The target was the UPF0342 protein gbs1446 from Streptococcus agalactiae serotype III.

Target sequence: MANVYDLANELERAVRALPEYQAVLTAKAAIENDADAQVLWQDFLAAQSKVQEMMQSGQMPSQEEQDEMSKLGEKIESNDLLKVYFDHQQRLSVYMSDIEKIVFAPMQDLM

Starting antibody Fv, with heavy (HC) and light (LC) chains each numbered sequentially: VH: QVQLQQWGAGLLKPSETLSLTCAVYGGSFSNFAVSWIRQPPGKGLEWIGEILQEGLAYYNPSLKSRVTMSVDTSKNQFSLKVSSVTAADTAVYFCARRLYTQFYMDVWGKGTTVTVSS VL: QSVLTQPPSASGTPGQRVSISCSGSSSNIGSYYVWWYQQLPGTAPKLLIFDNNNRPSGVPDRFSGSKSGTSASLAISGLRSEDEADYYCAALGSGRGPYVFGTGTKVTVL

Predicted complex (target, then binder):
């Protein structure tokens, strides 16, 4: 009879085995193996951090920063490897949200 | 295809608390903020504030003392509360998505009509 | 200066060209990109033009935007009855809140 921690570890392994999880891993590896996609990926991560910092601090972007973000958005929308990654990430996110709802249902009963 | 669905109370009395919810379905990106915007009858648009998926919010200074936003990230549900409402808070309330890599709101909900009686 | 000024109305007959002005200042349009939203009666705003003159996928090319100095313009060529709507310009701005909206223009198709 498995205890709660053994079941949690089994769930973690099952999530890693999901086709949806593997699809995200494959898409991420494809980005890492393509020079143009990897540069764009790093630009995407930096843009997220920069915009988040601006919004948190109340700073407004310069015109030059706005131009850079507009061009980045166009590049992201046209890159097939990033598009595949984001599509798979979204699908996995839905699946994980369903699992979380099941796991946390008992806590809702205590509230 | 991204869709924003809204719901909440439509008719309130003065001094009550307005409570609205916005749920985000679909989309190719998972990292976004939700802005709330209101439109009084026959008037233009007023930005209320914005909340990140991580729960960090910032507000229009003119409303900040009365407004609270929250997010349930497991459901992609974003909530707006406006306390101590008056007739001046009568408006259609919209939620809108902003991707973290851009400054404009690209997809809007259908809006929720809120009426505060006198 | 926390608002962008638009004419309250504009009208035309089908097939005509209608232009909508949006007047701001150096603290908003003069420093930042302009966006345009279309709001059909009883519906939510829809992004029509972003970053001064770009159209999202699905927006007809008869909609065009431009910006000069502290002013912007939306043009609708080949006006159709389904274009009857309210139109709002928007931009980032310094001051209270990061977003500044236009006063709105109701377009009527005669």
């Amino acid at each position: 009879m498995a205890n709660v921690y053994d079941l949690a570890n089994e769930l973690e392994r099952a999530v890693r085995a999901l086709p949806e999880y593997q699809a995200v891993l494959t898409a991420k590896a494809a980005i890492e193996n393509d020079a143009d996609a990897q540069v764009l990926w790093q630009d995407f991560l930096a843009a997220q951090s920069k915009v988040q910092e601006m919004m948190q601090s109340g700073q407004m972007p310069s015109q030059e920063e706005q131009d850079e973000m507009s061009k980045l958005g166009e590049k992201i929308e046209s890159n097939d490897l990033l598009k595949v990654y984001f599509d798979h990430q979204q699908r996995l996110s839905v699946y994980m949200s369903d699992i979380e709802k099941i796991v946390f249902a008992p806590m809702q009963d205590l509230m | 295809q991204v869709q924003l669905q809204q719901w909440g109370a439509g008719l309130l009395k003065p001094s009550e608390t307005l409570s609205l919810t916005c749920a985000v379905y679909g989309g190719s990106f998972s990292n976004f903020a939700v802005s709330w915007i209101r439109q009084p009858p026959g008037k233009g648009l007023e930005w209320i504030g914005e909340i990140l998926q991580e729960g960090l919010a910032y507000y229009n200074p003119s409303l900040k003392s009365r407004v609270t936003m929250s997010v349930d990230t497991s459901k992609n549900q974003f909530s707006l509360k406006v306390s101590s409402v008056t007739a001046a808070d009568t408006a259609v309330y919209f939620c809108a998505r902003r991707l973290y890599t851009q400054f404009y709101m690209d997809v809007w909900g259908k809006g929720t009509t809120v009426t505060v009686s006198s | 200066q926390s608002v962008l000024t638009q004419p309250p109305s504009a009208s035309g007959t089908p097939g005509q060209r209608v232009s909508i002005s949006c007047s701001g200042s150096s603290s908003n349009i003069g420093s930042y990109y302009v966006w345009w939203y279309q709001q059909l009666p009883g519906t939510a705003p829809k992004l029509l033009i972003f970053d001064n003159n770009n159209r999202p996928s699905g927006v007809p090319d008869r909609f065009s935007g431009s910006k000069s100095g502290t002013s912007a313009s939306l043009a609708i060529s080949g006006l159709r009855s389904e274009d009857e709507a309210d139109y709002y310009c928007a931009a980032l701005g310094s001051g209270r809140g990061p977003y500044v909206f236009g006063t709105g223009t109701k377009v009527t198709v005669l």

All structures and effects on binding described here came from prediction rather than laboratory measurement.

## Variant 1

HC Gly26Hi­s was paired with LC Tyr32Thr. The glycine had no steady contact, while the tyrosine lay against target Met60, Pro61 and Gln66. The substitutions were neutral for predicted affinity, so the starting antibody remained the working design.

In a shifted pose, HC His26 made a backbone hydrogen bond to target Gln90 and touched Val94, while LC Thr32 lost target Pro61. Gain and loss may have cancelled.

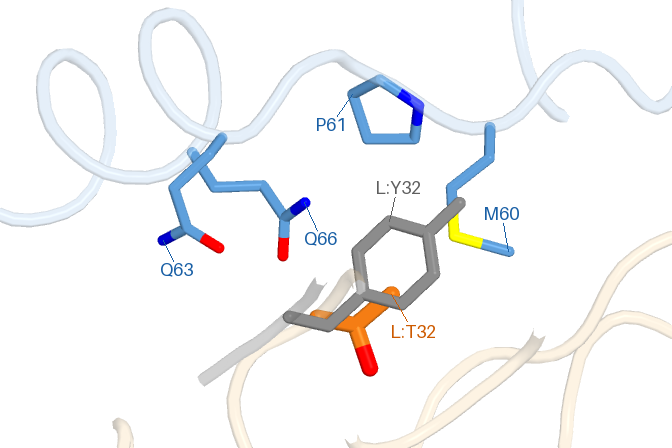
LC Tyr32Thr beside target Met60, Pro61 and Gln66, with the old side chain gray, the new one orange and target residues blue. Only one of the repeated predictions is pictured each time, with dashes for its possible hydrogen bonds; the description keeps to bonds found in a majority of the models.

## Variant 2

HC Tyr58Ser, HC Thr101Tyr and LC Asp51Leu replaced residues that touched target Met55, touched Phe44 and hydrogen-bonded to Ser70, respectively. Against the working design, predicted binding was a tie, and nothing was kept.

The pose moved, and HC Tyr101 reached target Ala47, Met69, Leu72, Gly73 and Ile76. Lost hydrogen bonds to target Ser70 and Gln66 may have offset this packing.

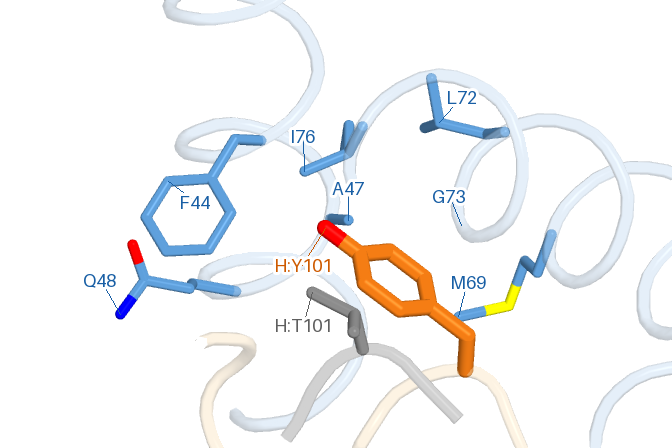
HC Thr101Tyr among target Phe44, Ala47, Met69 and Ile76.

## Variant 3

HC Gly26Phe changed a residue without a steady partner, and HC Tyr100His one resting on target Gln48. Following these substitutions, the target was predicted to be bound worse, and both were dropped.

No reliable pose emerged, so contacts could not explain the result.

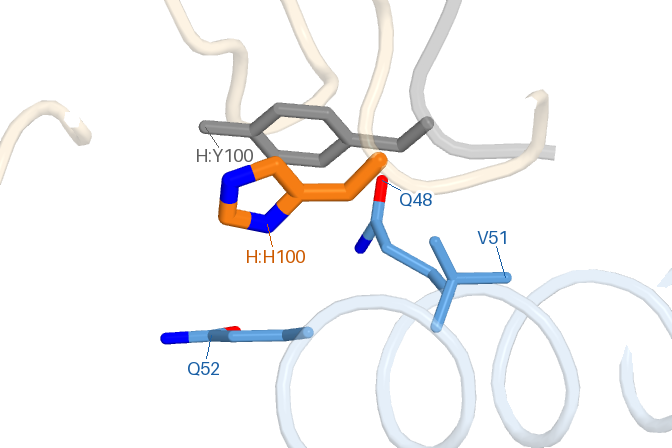
HC Tyr100His near target Gln48, Val51 and Gln52.

## Variant 4

HC Gln102Arg came with LC Leu92Phe. The glutamine had no consistent contact, and the leucine touched target Met60 and Pro61. With this pair, the antibody ended up binding better in the model and became the working design.

In a shifted pose, HC Arg102 met target Ser70, and LC Phe92 added target Gln66 to its loop contacts. The larger side chains probably covered more surface, though neither was tested alone.

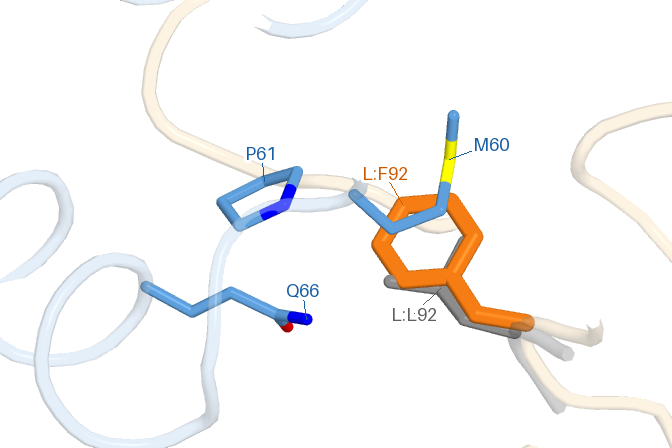
LC Leu92Phe by target Met60, Pro61 and Gln66, with the old binder superimposed on the new pose.

## Variant 5

HC Asn31Leu, HC Glu54Asn and HC Tyr100Phe were combined. The asparagine had touched target Phe44, the glutamate had hydrogen-bonded to Gln52, and the tyrosine had touched Phe44 and Gln48. With these changes, the complex was expected to form slightly more readily, and all were carried forward.

The pose shifted. HC Leu31 spanned target Phe44 and Phe86, and HC Phe100 met target Ala47, Gln48, Val51 and Met69. Less polar side chains plausibly suited this largely hydrophobic surface, outweighing the lost hydrogen bond.

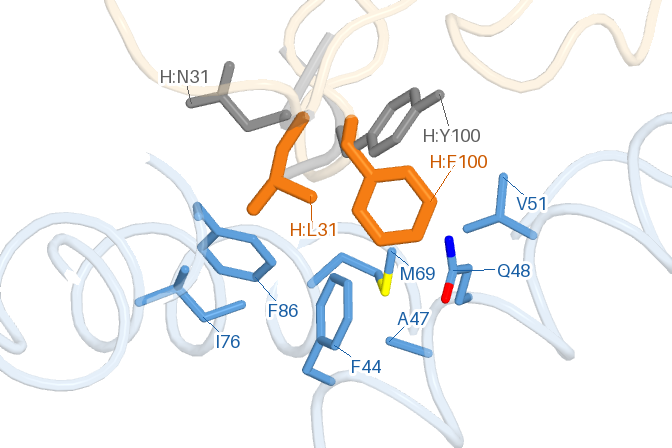
HC Tyr100Phe and HC Asn31Leu among target Phe44, Val51, Met69 and Phe86, with the old binder superimposed on the new pose.

## Variant 6

HC Leu56Val shortened a residue touching target Gln52 and Gln56, while HC Leu99Lys replaced one grazing target Glu77. In the model, the pair left the antibody no better or worse at binding and was not retained.

HC Lys99 formed a salt bridge with target Glu77, but HC Val56 only brushed target Gln52, perhaps trading packing for charge attraction.

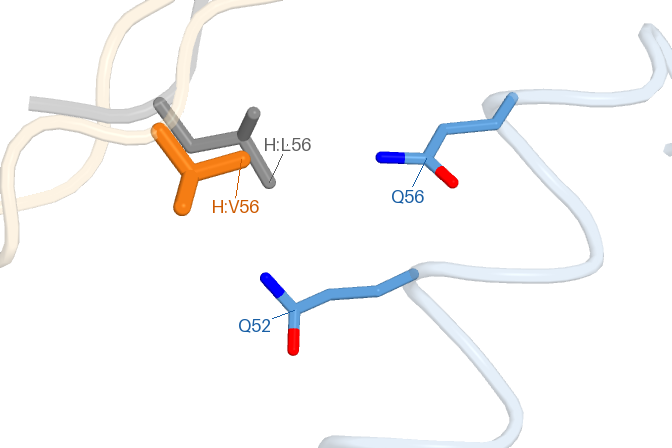
HC Leu56Val beside target Gln52 and Gln56.

## Variant 7

HC Tyr58Arg, HC Arg102Tyr and LC Phe92Trp altered residues contacting target Met55, Ser70 and the Met60–Pro61 loop, respectively. The substitutions reduced predicted affinity and were discarded.

HC Tyr102 still touched target Ser70, but LC Trp92 lost target Pro61, and HC Arg58 merely skimmed target Met54, Met55, Gly58 and Met60. A charge may have been poorly suited to that methionine-rich patch.

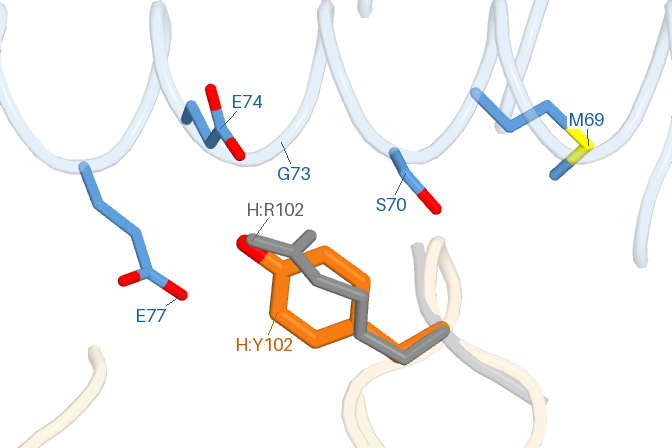
HC Arg102Tyr near target Ser70, Glu74 and Glu77.

## Variant 8

HC Ser28Tyr and LC Pro98Ala changed residues lacking steady contacts. They came with HC Leu56Val, at target Gln52 and Gln56, and HC Tyr58Met, at target Met55. The advantage in predicted binding went to the variant, which became the working design.

HC Met58 bridged target Met55 and Met60, and HC Val56 and HC Leu52 also reached that Met55. HC Tyr28 and LC Ala98 made only glancing contacts. Aliphatic packing around the target methionines was a plausible source of the gain.

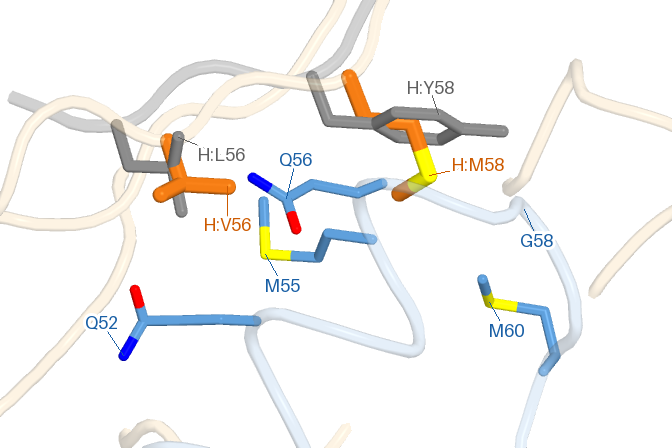
HC Tyr58Met and HC Leu56Val by target Gln52, Met55 and Met60.

## Variant 9

HC Phe29Glu and HC Phe100Val came with LC Arg96Thr. The first ring had touched target Glu77 and the second Phe44, Ala47, Gln48 and Val51, while the arginine had no steady partner. Afterward, the target was predicted to be bound slightly worse, and the working design stood.

HC Glu29 moved to target Lys83, and HC Val100 retained only target Val51. Valine was probably too small to cover the hydrophobic patch.

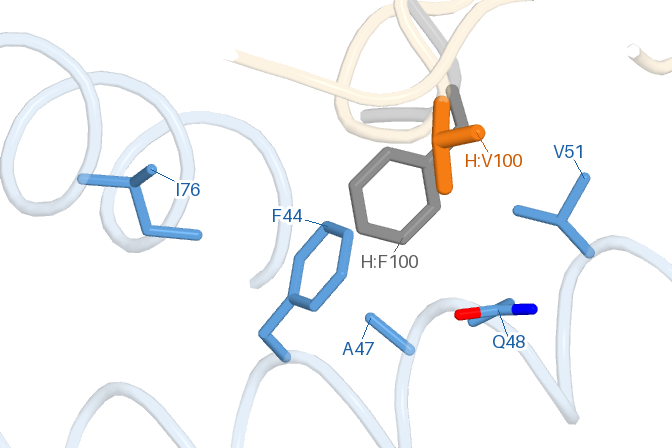
HC Phe100Val among target Phe44, Ala47, Gln48 and Val51.

## Variant 10

HC Val56Thr, HC Thr101Val and HC Arg102Val were tried together. The valine had touched target Gln52 and Met55, the threonine Met69 and Gly73, and the arginine Ser70 and Gly73, with a salt bridge to Glu77. The antibody ended up binding far worse in the model, and the set was rejected.

Hydrogen bonds appeared to target Gln52 and Ser70, but the salt bridge vanished and HC Met58 lost both target methionines. The new polar contacts apparently could not compensate.

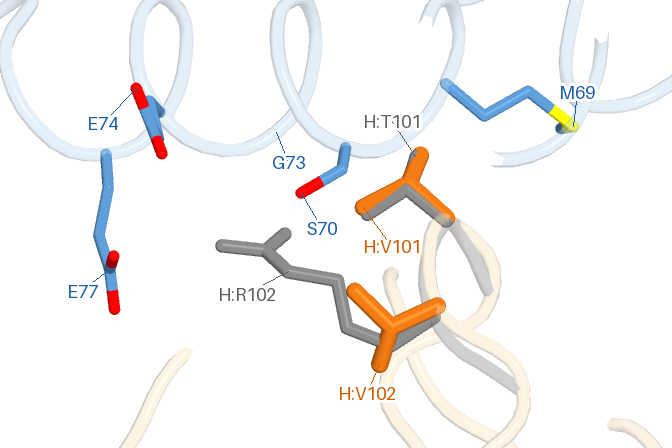
HC Thr101Val and HC Arg102Val along target Met69, Ser70, Gly73 and Glu77.

## Variant 11

HC Asn54Tyr, HC Val56Tyr, HC Phe100Trp and LC Asn52Ala were combined. Both asparagines had only grazed the target. The valine had touched target Gln52 and Met55, and the phenylalanine Phe44, Ala47, Gln48 and Val51. The complex was expected to form far less readily, so none was kept.

HC Tyr56 moved to target Gln56, HC Trp100 exchanged target Val51 for Met69, and HC Leu52 lost target Val51 and Met55. The bulkier rings may have disrupted neighboring packing.

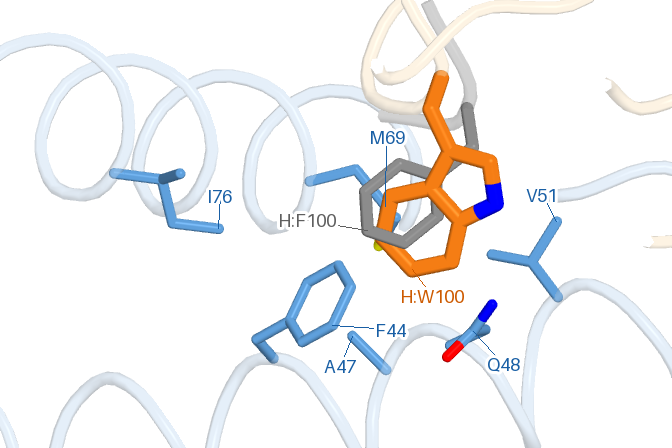
HC Phe100Trp among target Phe44, Gln48, Val51 and Met69.

## Variant 12

HC Gln53His changed a residue without steady contact, and HC Leu99Lys one lightly touching target Glu77. In the model, the pair appeared to leave the antibody slightly better at binding, and both entered the working design.

HC His53 brushed target Gln48. HC Lys99 took over the salt bridge to target Glu77 from HC Arg102, and HC Phe29 gained a backbone hydrogen bond to target Gln90. Charge pairing may have helped, but the same lysine had featured in a tie in variant 6, suggesting that context mattered.

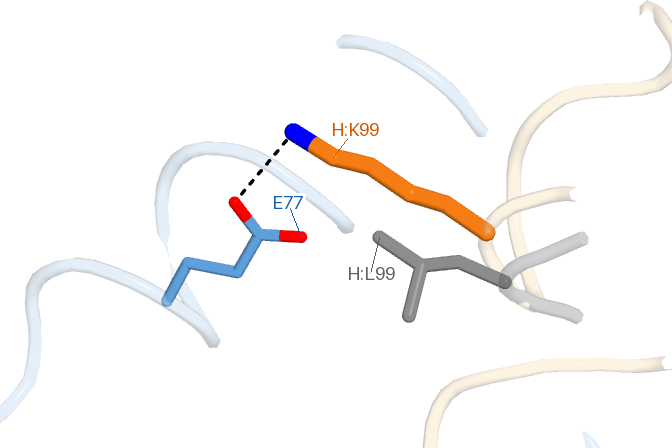
HC Leu99Lys beside target Glu77.

## Variant 13

HC Asn54Tyr and HC Ala57Asn replaced residues grazing target Gln52 and Met55, respectively, and HC Thr101His one touching target Met69 and Gly73. The substitutions left predicted affinity about unchanged and were not adopted.

HC His101 added target Ser70 and Glu77, while the other two stayed peripheral. Packing lost at target Ala47 and Val51 may have balanced the gain.

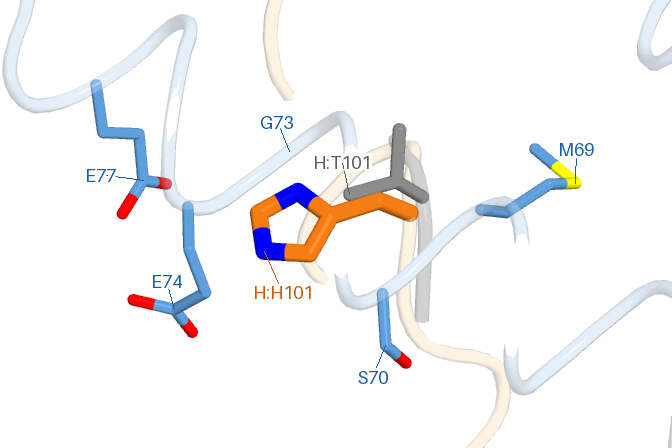
HC Thr101His along target Met69, Ser70, Gly73 and Glu77.

## Variant 14

HC Val56Leu and HC Arg102Gln restored starting residues, alongside LC Asn54Lys, which lay off the interface. The valine had touched target Gln52, and the arginine had a hydrogen bond to Ser70 and a salt bridge to Glu74. Computed binding was a tie, and the working design stayed.

HC Leu56 added target Met55 and Gln56, while HC Gln102 only grazed target Ser70. Either the extra packing compensated, or the salt bridge contributed little.

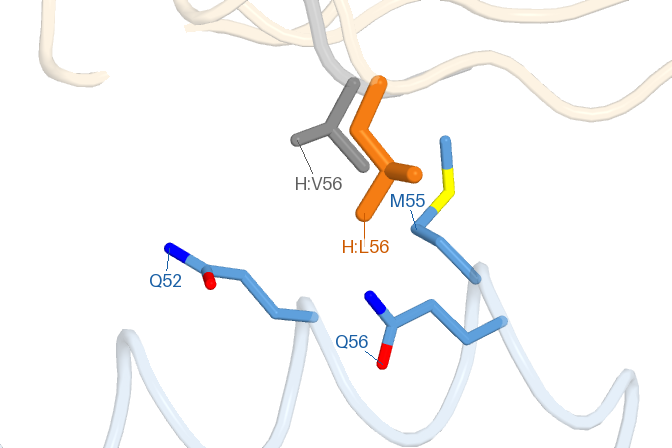
HC Val56Leu beside target Gln52, Met55 and Gln56.

## Variant 15

HC Ser30Ala and HC Ala57Thr changed residues in faint contact with target Phe86 and Met55, respectively. Following them, the target was predicted to be bound about as well as before, and neither was kept.

HC Ala30 brushed target Gln48, and HC Thr57 still skimmed target Met55. Both positions were probably too marginal for such modest changes to matter.

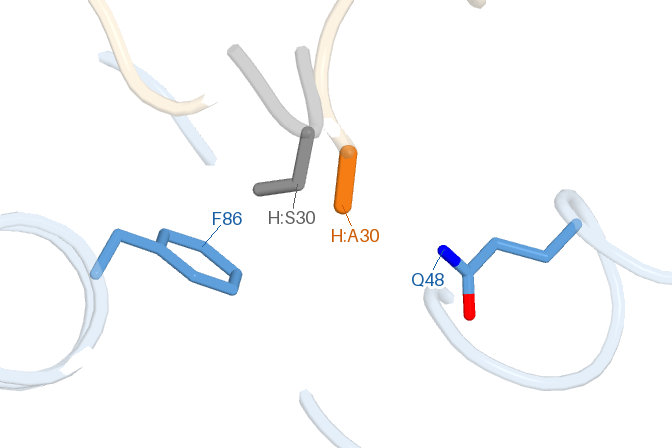
HC Ser30Ala near target Gln48 and Phe86.

## What the target favored

Variant 12 was the best design overall, with far better predicted binding than the start. It combined the substitutions of variants 4, 5, 8 and 12.

Final sequence: VH: QVQLQQWGAGLLKPSETLSLTCAVYGGYFSLFAVSWIRQPPGKGLEWIGEILHNGVAMYNPSLKSRVTMSVDTSKNQFSLKVSSVTAADTAVYFCARRKFTRFYMDVWGKGTTVTVSS VL: QSVLTQPPSASGTPGQRVSISCSGSSSNIGSYYVWWYQQLPGTAPKLLIFDNNNRPSGVPDRFSGSKSGTSASLAISGLRSEDEADYYCAAFGSGRGAYVFGTGTKVTVL

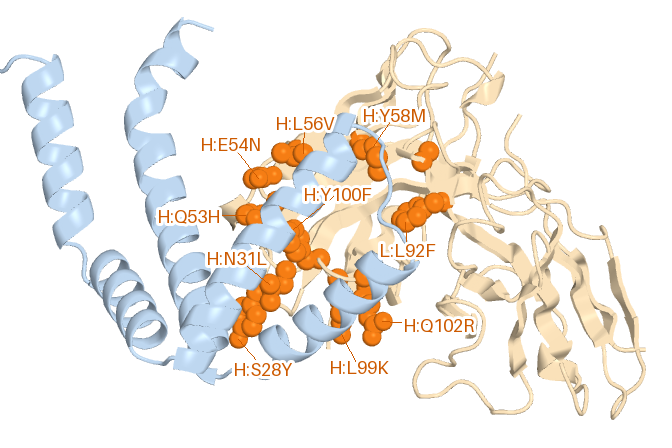
The final complex, with the target pale blue, the binder pale orange and side chains differing from the start as orange spheres.

Because substitutions always came in groups, preferences at single positions remained inferences. The predictions favored well-sized hydrophobic side chains: HC Phe100 and HC Leu31 around target Phe44, HC Leu52 and HC Met58 around target Met55, valine or leucine at HC 56, and LC Phe92 on target Met60 and Pro61. HC Phe103 and LC Tyr33, never varied, supplied contacts around target Gln66.

Along the target helix bearing Ser70, Glu74 and Glu77, the predictions favored flexible polar or positive residues, namely lysine at HC 99 and arginine at HC 102, where glutamine was also tolerated. They argued against valine or tyrosine at HC 102, arginine at HC 58, threonine or tyrosine at HC 56, tryptophan at LC 92, and histidine, valine or tryptophan at HC 100. Both of the largest predicted losses involved lost packing on target Met55, which new hydrogen bonds elsewhere did not rescue.